The target is a bacterial DUF3703 domain-containing protein. Its site is a mostly helical surface rich in leucine and other hydrophobic residues. The binder is a 71-residue miniprotein with three helices.

Target sequence: MATLFLPAVLRPPYYAELAAARAAYLRQEPATAFHHLERAHVLGQRWAFPHTQVHLLMLRHGLRIGSRREVLGQIPRVMLGFLGSLVGRVPIGNTGGANVPAEQPMPIPADLEAWLRLD

Starting binder sequence: GFREYRKAIRELVKALPPEKREFVLRDLKEVMRELIRIARKFEGEEEADEQISFFLDLEEELDEMLEEEEQ

All structures and binding effects here are inferred by computation, not observed in experiments. Each trial makes its swaps in the best design so far, initially the starting binder, and they carry forward only where stated.

## Trial 1: position 51

Methionine goes in place of the binder's Gln51, which hydrogen-bonds to the backbone of target Leu72 and rests against target Ile75. The variant is predicted to engage the target less strongly than the starting binder. No reliable bound structure emerges. Methionine's side chain cannot donate a hydrogen bond, which probably accounts for the loss.

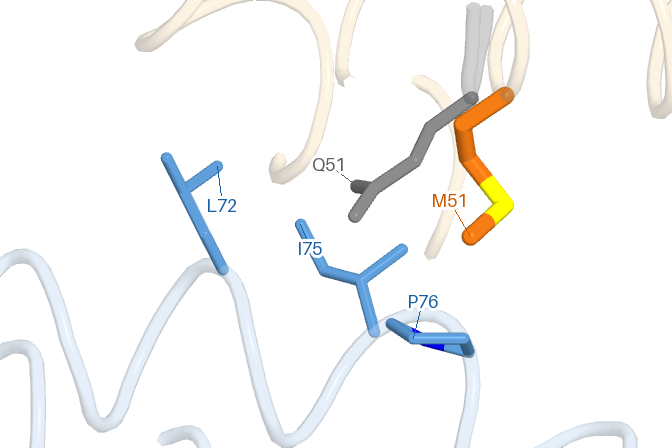
Methionine (orange) in place of Gln51 (gray), overlaid on the earlier pose, with target Leu72, Ile75 and Pro76 (blue). Throughout, dashed lines are the polar contacts of just the one model drawn; the description keeps to bonds found in a majority of the models.

## Trial 2: position 35

Isoleucine goes in place of Leu35, which sits on the second helix against target Ile75, Val78 and Met79. Should this swap be made, recognition of the target is expected to deteriorate. The new contacts are uncertain. The two residues are isomers, so shape is the likely issue: isoleucine branches nearer the backbone and is less suited to a helix.

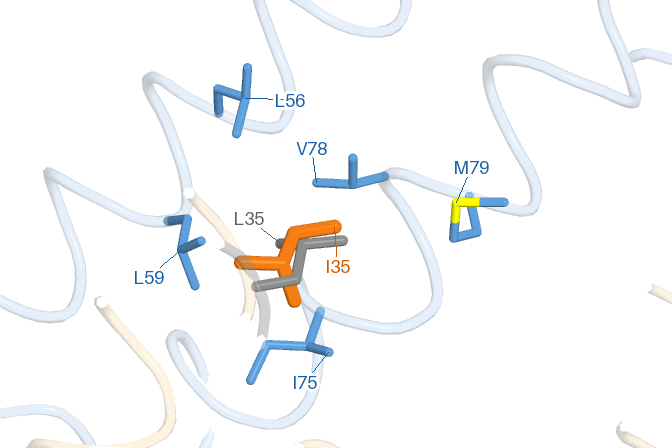
Isoleucine in place of Leu35, with target Ile75, Val78 and Met79.

## Trial 3: position 31

Arginine goes in place of Val31, a second-helix residue that grazes target Val78. Adding this swap should make predicted binding weaker. The binder cannot be placed with confidence, but a long, charged side chain may be unwelcome beside this hydrophobic surface.

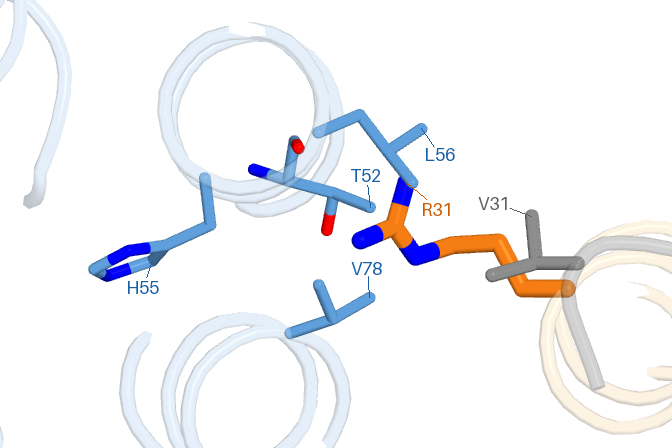
Arginine in place of Val31, overlaid on the earlier pose, with target Thr52, His55, Leu56 and Val78.

## Trial 4: positions 20, 47 and 51

Tyrosine goes in place of Lys20, which brushes target Met1, and tryptophan in place of both Glu47 and Gln51, third-helix neighbours of target Leu72. This variant is predicted to engage less strongly than the best design so far. Its placement is unresolved. Losing glutamine's hydrogen bond could contribute, as could crowding by two large rings.

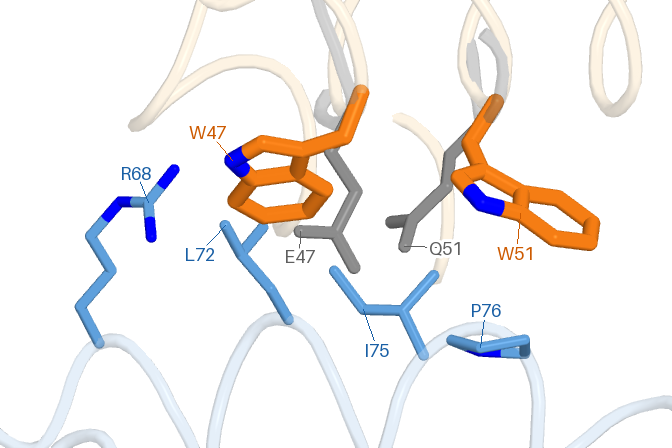
Tryptophan in place of Glu47 and Gln51, overlaid on the earlier pose, with target Arg68, Leu72 and Ile75.

## Trial 5: positions 5, 35 and 51

Phenylalanine goes in place of Tyr5, methionine in place of Leu35 and isoleucine in place of Gln51. The tyrosine touches target Leu80, while the other two meet target Ile75. With these swaps, recognition is expected to deteriorate. No dependable contacts emerge, though the earlier single swaps cast suspicion on positions 35 and 51.

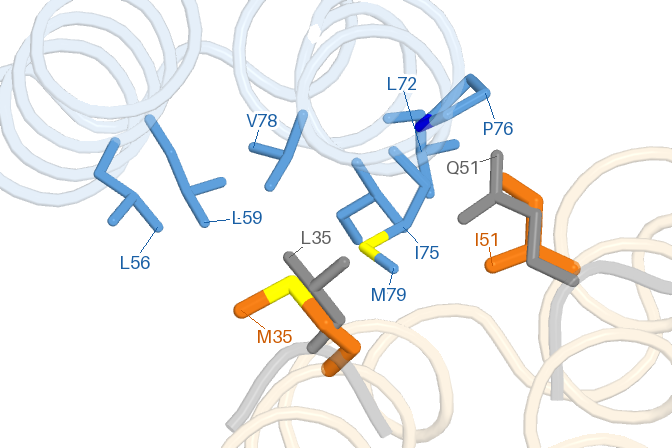
Methionine in place of Leu35 and isoleucine in place of Gln51, with target Leu72, Ile75, Val78 and Met79.

## Trial 6: positions 12, 47 and 58

Phenylalanine goes in place of Leu12, which lies against target Leu86 and Val87, and tyrosine in place of Glu47, beside target Leu72. Isoleucine goes in place of Leu58, which has no consistent target contact. Together they should weaken predicted binding. Without a trustworthy bound structure, the cause stays open.

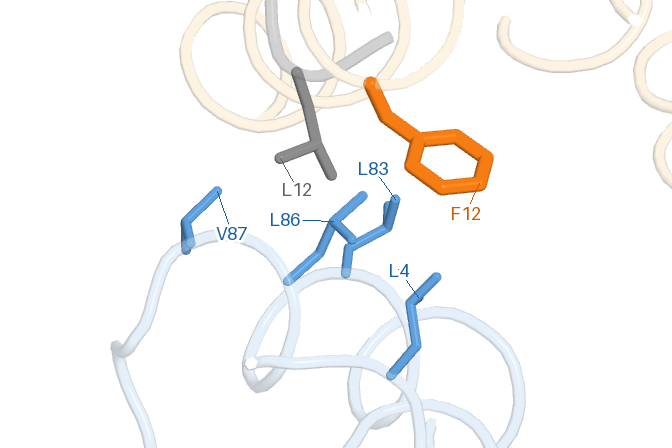
Phenylalanine in place of Leu12, with target Leu4, Leu83, Leu86 and Val87.

## Trial 7: positions 41, 47 and 51

Asparagine goes in place of Lys41, which skims target Leu63. Beside target Leu72, tryptophan goes in place of Glu47 and tyrosine in place of Gln51. The variant is computed to engage less strongly, and its position on the target is unclear. Tyrosine can donate a hydrogen bond, but probably not from where glutamine does.

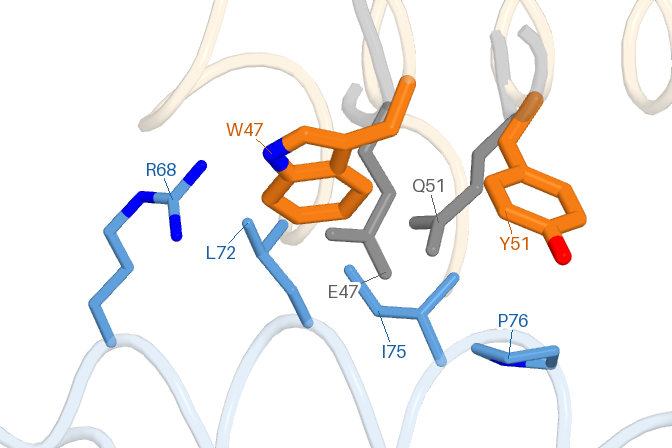
Tryptophan in place of Glu47 and tyrosine in place of Gln51, overlaid on the earlier pose, with target Arg68, Leu72 and Ile75.

## Trial 8: positions 9 and 24

Leucine goes in place of Ile9 and arginine in place of Val24, which touch target Leu83 and Phe82 respectively. Recognition is expected to continue roughly unaltered, and neither swap is kept. The binder sits differently, with Leu9 grazing target Leu63 and the arginine finding no steady partner. A similar outcome can thus conceal a different interface.

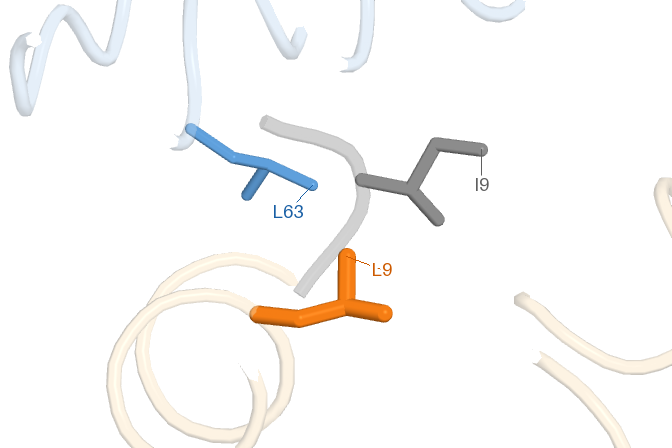
Leucine in place of Ile9, with the old binder overlaid on the new pose near target Leu63.

## Trial 9: positions 28, 47 and 55

Tyrosine goes in place of both Leu28, which contacts target Met79 and Phe82, and Phe55, which contacts target Ile75 and Met79. Glutamine goes in place of Glu47, beside target Leu72. These swaps should make modelled binding weaker. No clear pose results, but burying hydroxyl groups among nonpolar side chains is a plausible cost.

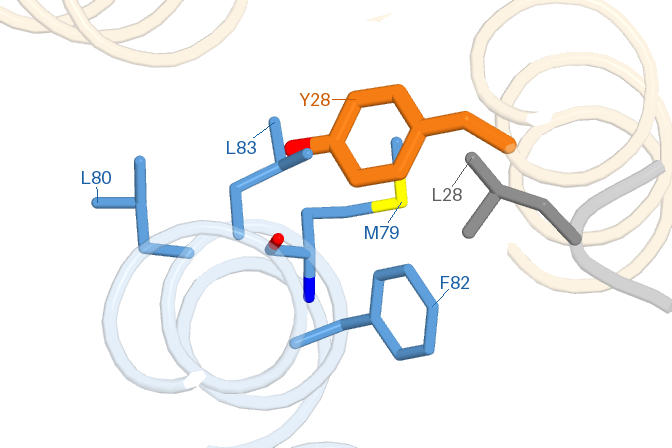
Tyrosine in place of Leu28, with target Met79, Leu80, Phe82 and Leu83.

## Trial 10: positions 27 and 35

Phenylalanine goes in place of Asp27, which lacks a steady target contact, and valine in place of Leu35, against target Ile75, Val78 and Met79. The variant is predicted to engage less strongly. Its contacts are unresolved, but valine branches like isoleucine and is shorter, so it may fill leucine's space poorly.

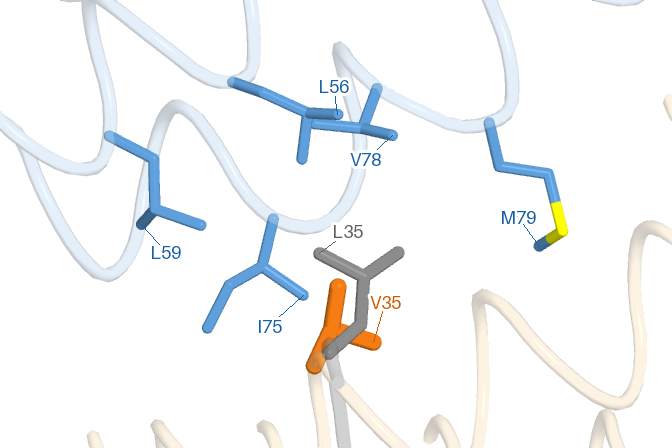
Valine in place of Leu35, with target Ile75, Val78 and Met79.

## Trial 11: positions 31, 32 and 35

Methionine goes in place of Val31, tryptophan in place of Met32 and arginine in place of Leu35. Between them, the old residues face target Ile75, Val78 and Met79. Should these swaps be made, predicted recognition will deteriorate. No convincing complex emerges. A charge in this hydrophobic patch is a likely culprit, though it is not tested alone.

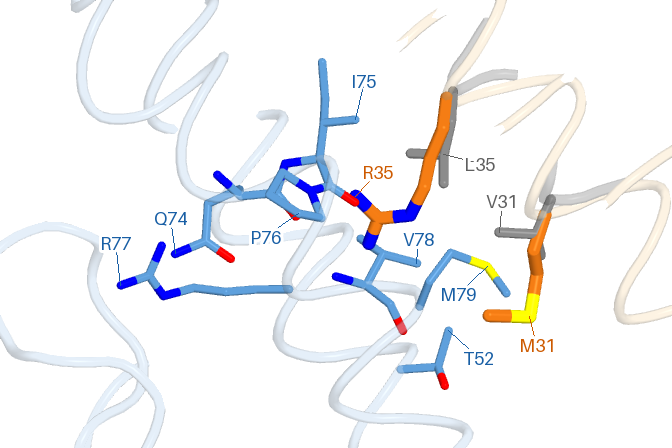
Methionine in place of Val31 and arginine in place of Leu35, overlaid on the earlier pose, with target Ile75, Val78 and Met79.

## Trial 12: positions 4, 28 and 55

Arginine goes in place of Glu4, which has no regular target partner. Alanine goes in place of Leu28 and glutamate in place of Phe55, both neighbours of target Met79. Binding is expected to be weaker. The pose is uncertain, but shrinking one side chain and charging another probably strips hydrophobic cover from that methionine.

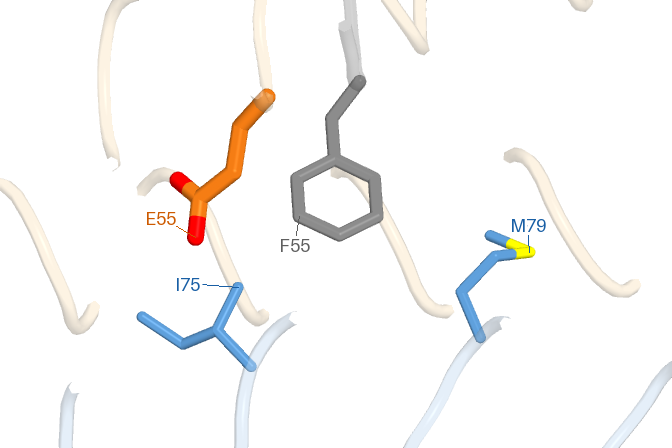
Glutamate in place of Phe55, with target Ile75 and Met79.

## Trial 13: positions 35, 42 and 51

Glutamine goes in place of Leu35 and methionine in place of Gln51, both beside target Ile75. Tyrosine goes in place of Phe42, which meets target Arg68, Val71 and Leu72. The variant is predicted to engage less strongly, and it cannot be reliably positioned. The methionine is unfavourable alone, and a polar residue at 35 may add to the cost.

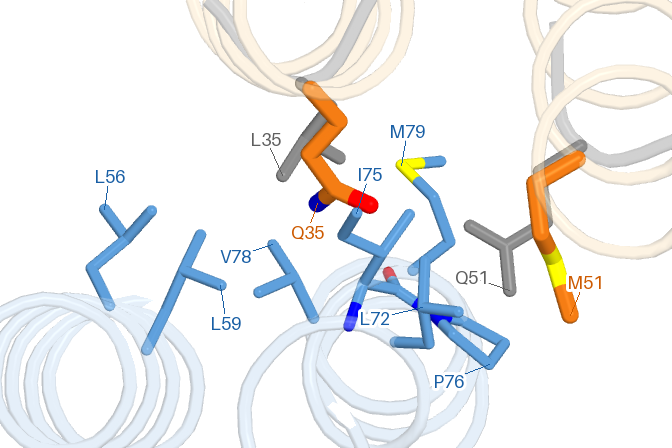
Glutamine in place of Leu35 and methionine in place of Gln51, overlaid on the earlier pose, with target Leu72, Ile75 and Met79.

## Trial 14: positions 5, 12 and 23

Phenylalanine goes in place of Tyr5, beside target Leu80, and valine in place of Leu12, beside target Leu86 and Val87. Tyrosine goes in place of Phe23, which makes no lasting target contact. Recognition is expected to stay about the same, so the starting binder remains the best design so far. Binder Phe5 reaches target Met79, Leu80 and Leu83, while the valine retains only target Leu86. Gain and loss may cancel.

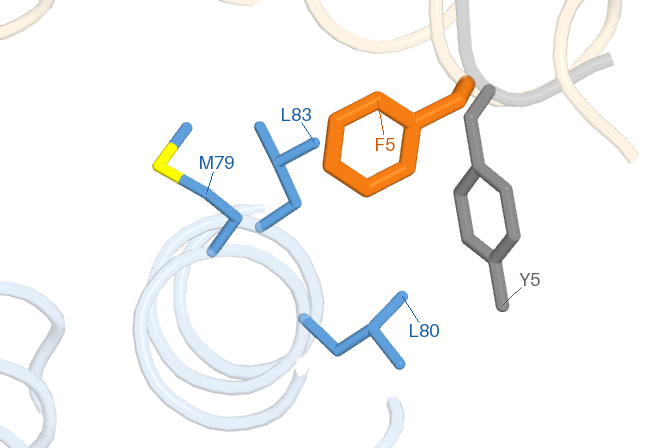
Phenylalanine in place of Tyr5, with target Met79, Leu80 and Leu83.

## Trial 15: position 48

Phenylalanine goes in place of Ala48, a third-helix residue that only just reaches target Leu72. Adding it should make predicted binding far tighter, and the variant becomes the best design so far.

The ring lies against target Arg68, Val71 and Leu72, probably filling space that alanine's methyl group leaves empty. Elsewhere, binder Tyr5 gains packing and a backbone hydrogen bond with target Pro76, and binder Leu12 reaches target Gly84. Binder Leu28 and Phe42 lose touch with target Phe82 and Arg68 respectively.

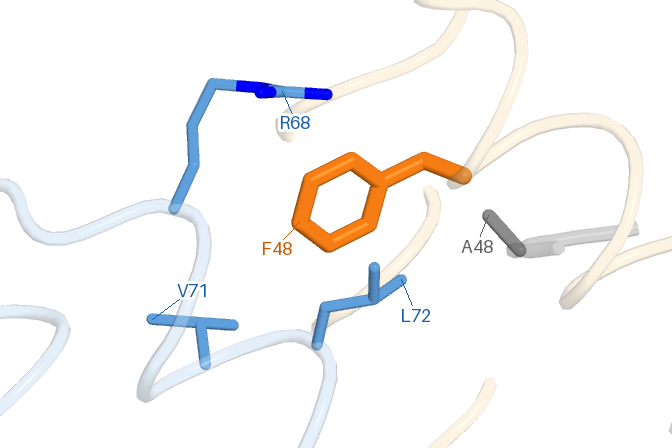
Phenylalanine in place of Ala48, with target Arg68, Val71 and Leu72.

## Trial 16: positions 5, 12 and 42

Phenylalanine goes in place of Tyr5, now hydrogen-bonded to target Pro76, and alanine in place of Leu12, now against target Leu83, Gly84 and Arg89. Tyrosine goes in place of Phe42, which touches target Leu63 and Val71. The variant is predicted to engage more strongly than the best design so far, and all three swaps carry forward.

Binder Phe5 settles against target Met79, Leu80 and Leu83, the alanine against target Leu86, and the new tyrosine against target Val71. Binder Ala8, Leu16 and Phe23 pick up target Leu83, Leu4 and Phe49 respectively, while contacts with target Val87 are lost and binder Val24 leaves target Leu86. A smaller residue at 12 may let the first helix reseat, but no single swap can be credited.

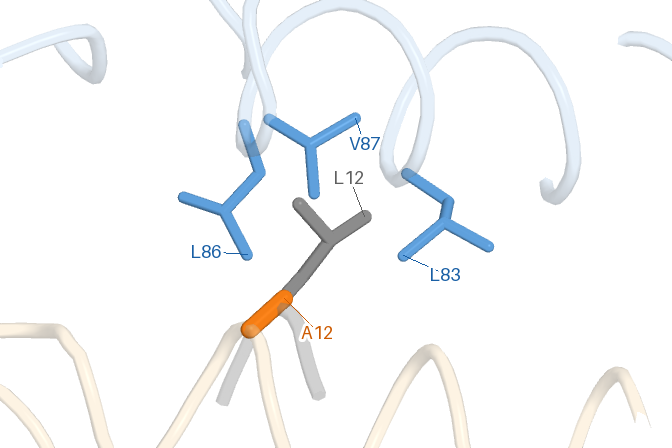
Alanine in place of Leu12, with the old binder overlaid on the new pose near target Leu83, Leu86 and Val87.

## Trial 17: positions 23 and 51

Tyrosine goes in place of Phe23, now touching target Phe49, and phenylalanine in place of Gln51, still hydrogen-bonded to target Leu72. Should both be made, recognition is expected to deteriorate sharply. No credible pose remains. Losing glutamine's hydrogen bond again fits the result, although the added hydroxyl at 23 may also matter.

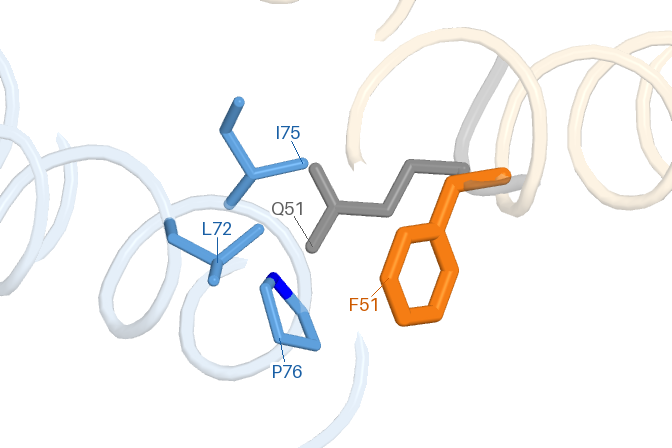
Phenylalanine in place of Gln51, overlaid on the earlier pose, with target Leu72, Ile75 and Pro76.

## Trial 18: positions 32 and 45

Valine goes in place of Met32, against target Met79, and aspartate in place of Glu45, a loop residue forming a salt bridge with target Arg68. Adding these should make predicted binding far tighter, and both are kept.

Each new residue retains the old interaction, while binder Ile9 gains target Phe82 and binder Leu58 gains target Met79. Shorter side chains may allow a closer fit and lose less freedom on binding, but the contacts do not fully explain so large a gain or show which swap supplies it.

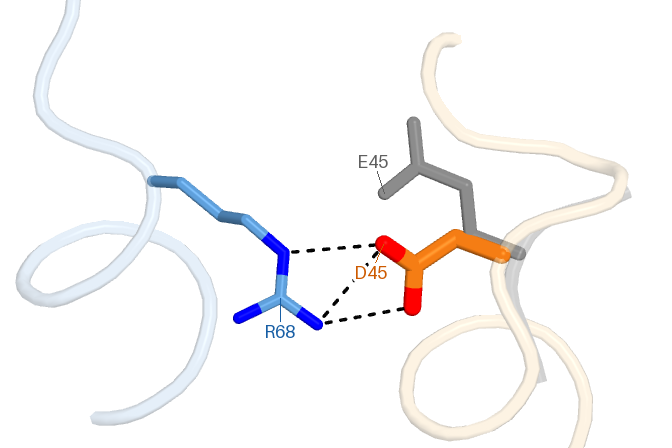
Aspartate in place of Glu45, with target Arg68.

## What the target wants

The overall best design comes from trial 18 and is predicted to bind far better than the start. It carries Phe5, Ala12, Val32, Tyr42, Asp45 and Phe48.

Final binder sequence: GFREFRKAIREAVKALPPEKREFVLRDLKEVVRELIRIARKYEGDEEFDEQISFFLDLEEELDEMLEEEEQ

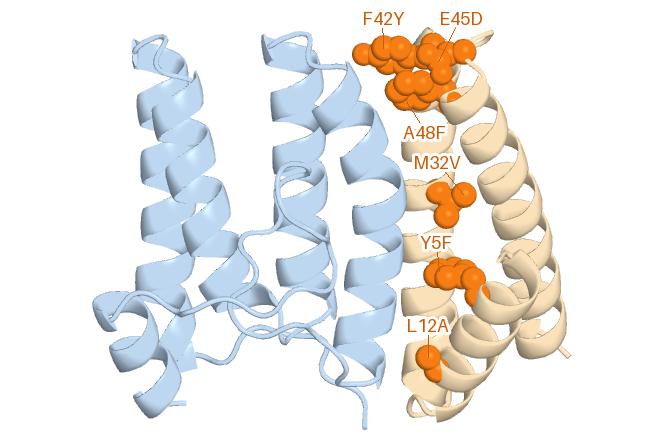
The final complex, with the target pale blue, the binder pale orange and side chains that differ from the start as orange spheres.

The predictions favor broad hydrophobic coverage from all three helices. Binder Phe5, Leu28, Val32, Leu35, Phe55 and Leu58 surround target Met79, with leucine preferred at 35 among the residues tried. Binder Ala8, Ile9 and Ala12 cover target Phe82, Leu83 and Leu86, and binder Ile38 covers target Leu59 and Leu63. The clearest single gain is phenylalanine at 48, against target Arg68, Val71, Leu72 and Ile75.

They also favor well-placed polar groups: glutamine at 51 for the backbone of target Leu72, and acidic residues at 45 and 47 for target Arg68. They disfavor replacing binder Gln51 or Leu35 and putting arginine at 31. Polar or small residues at 28 and polar ones at 55 also look unpromising, though that evidence comes only from combined swaps.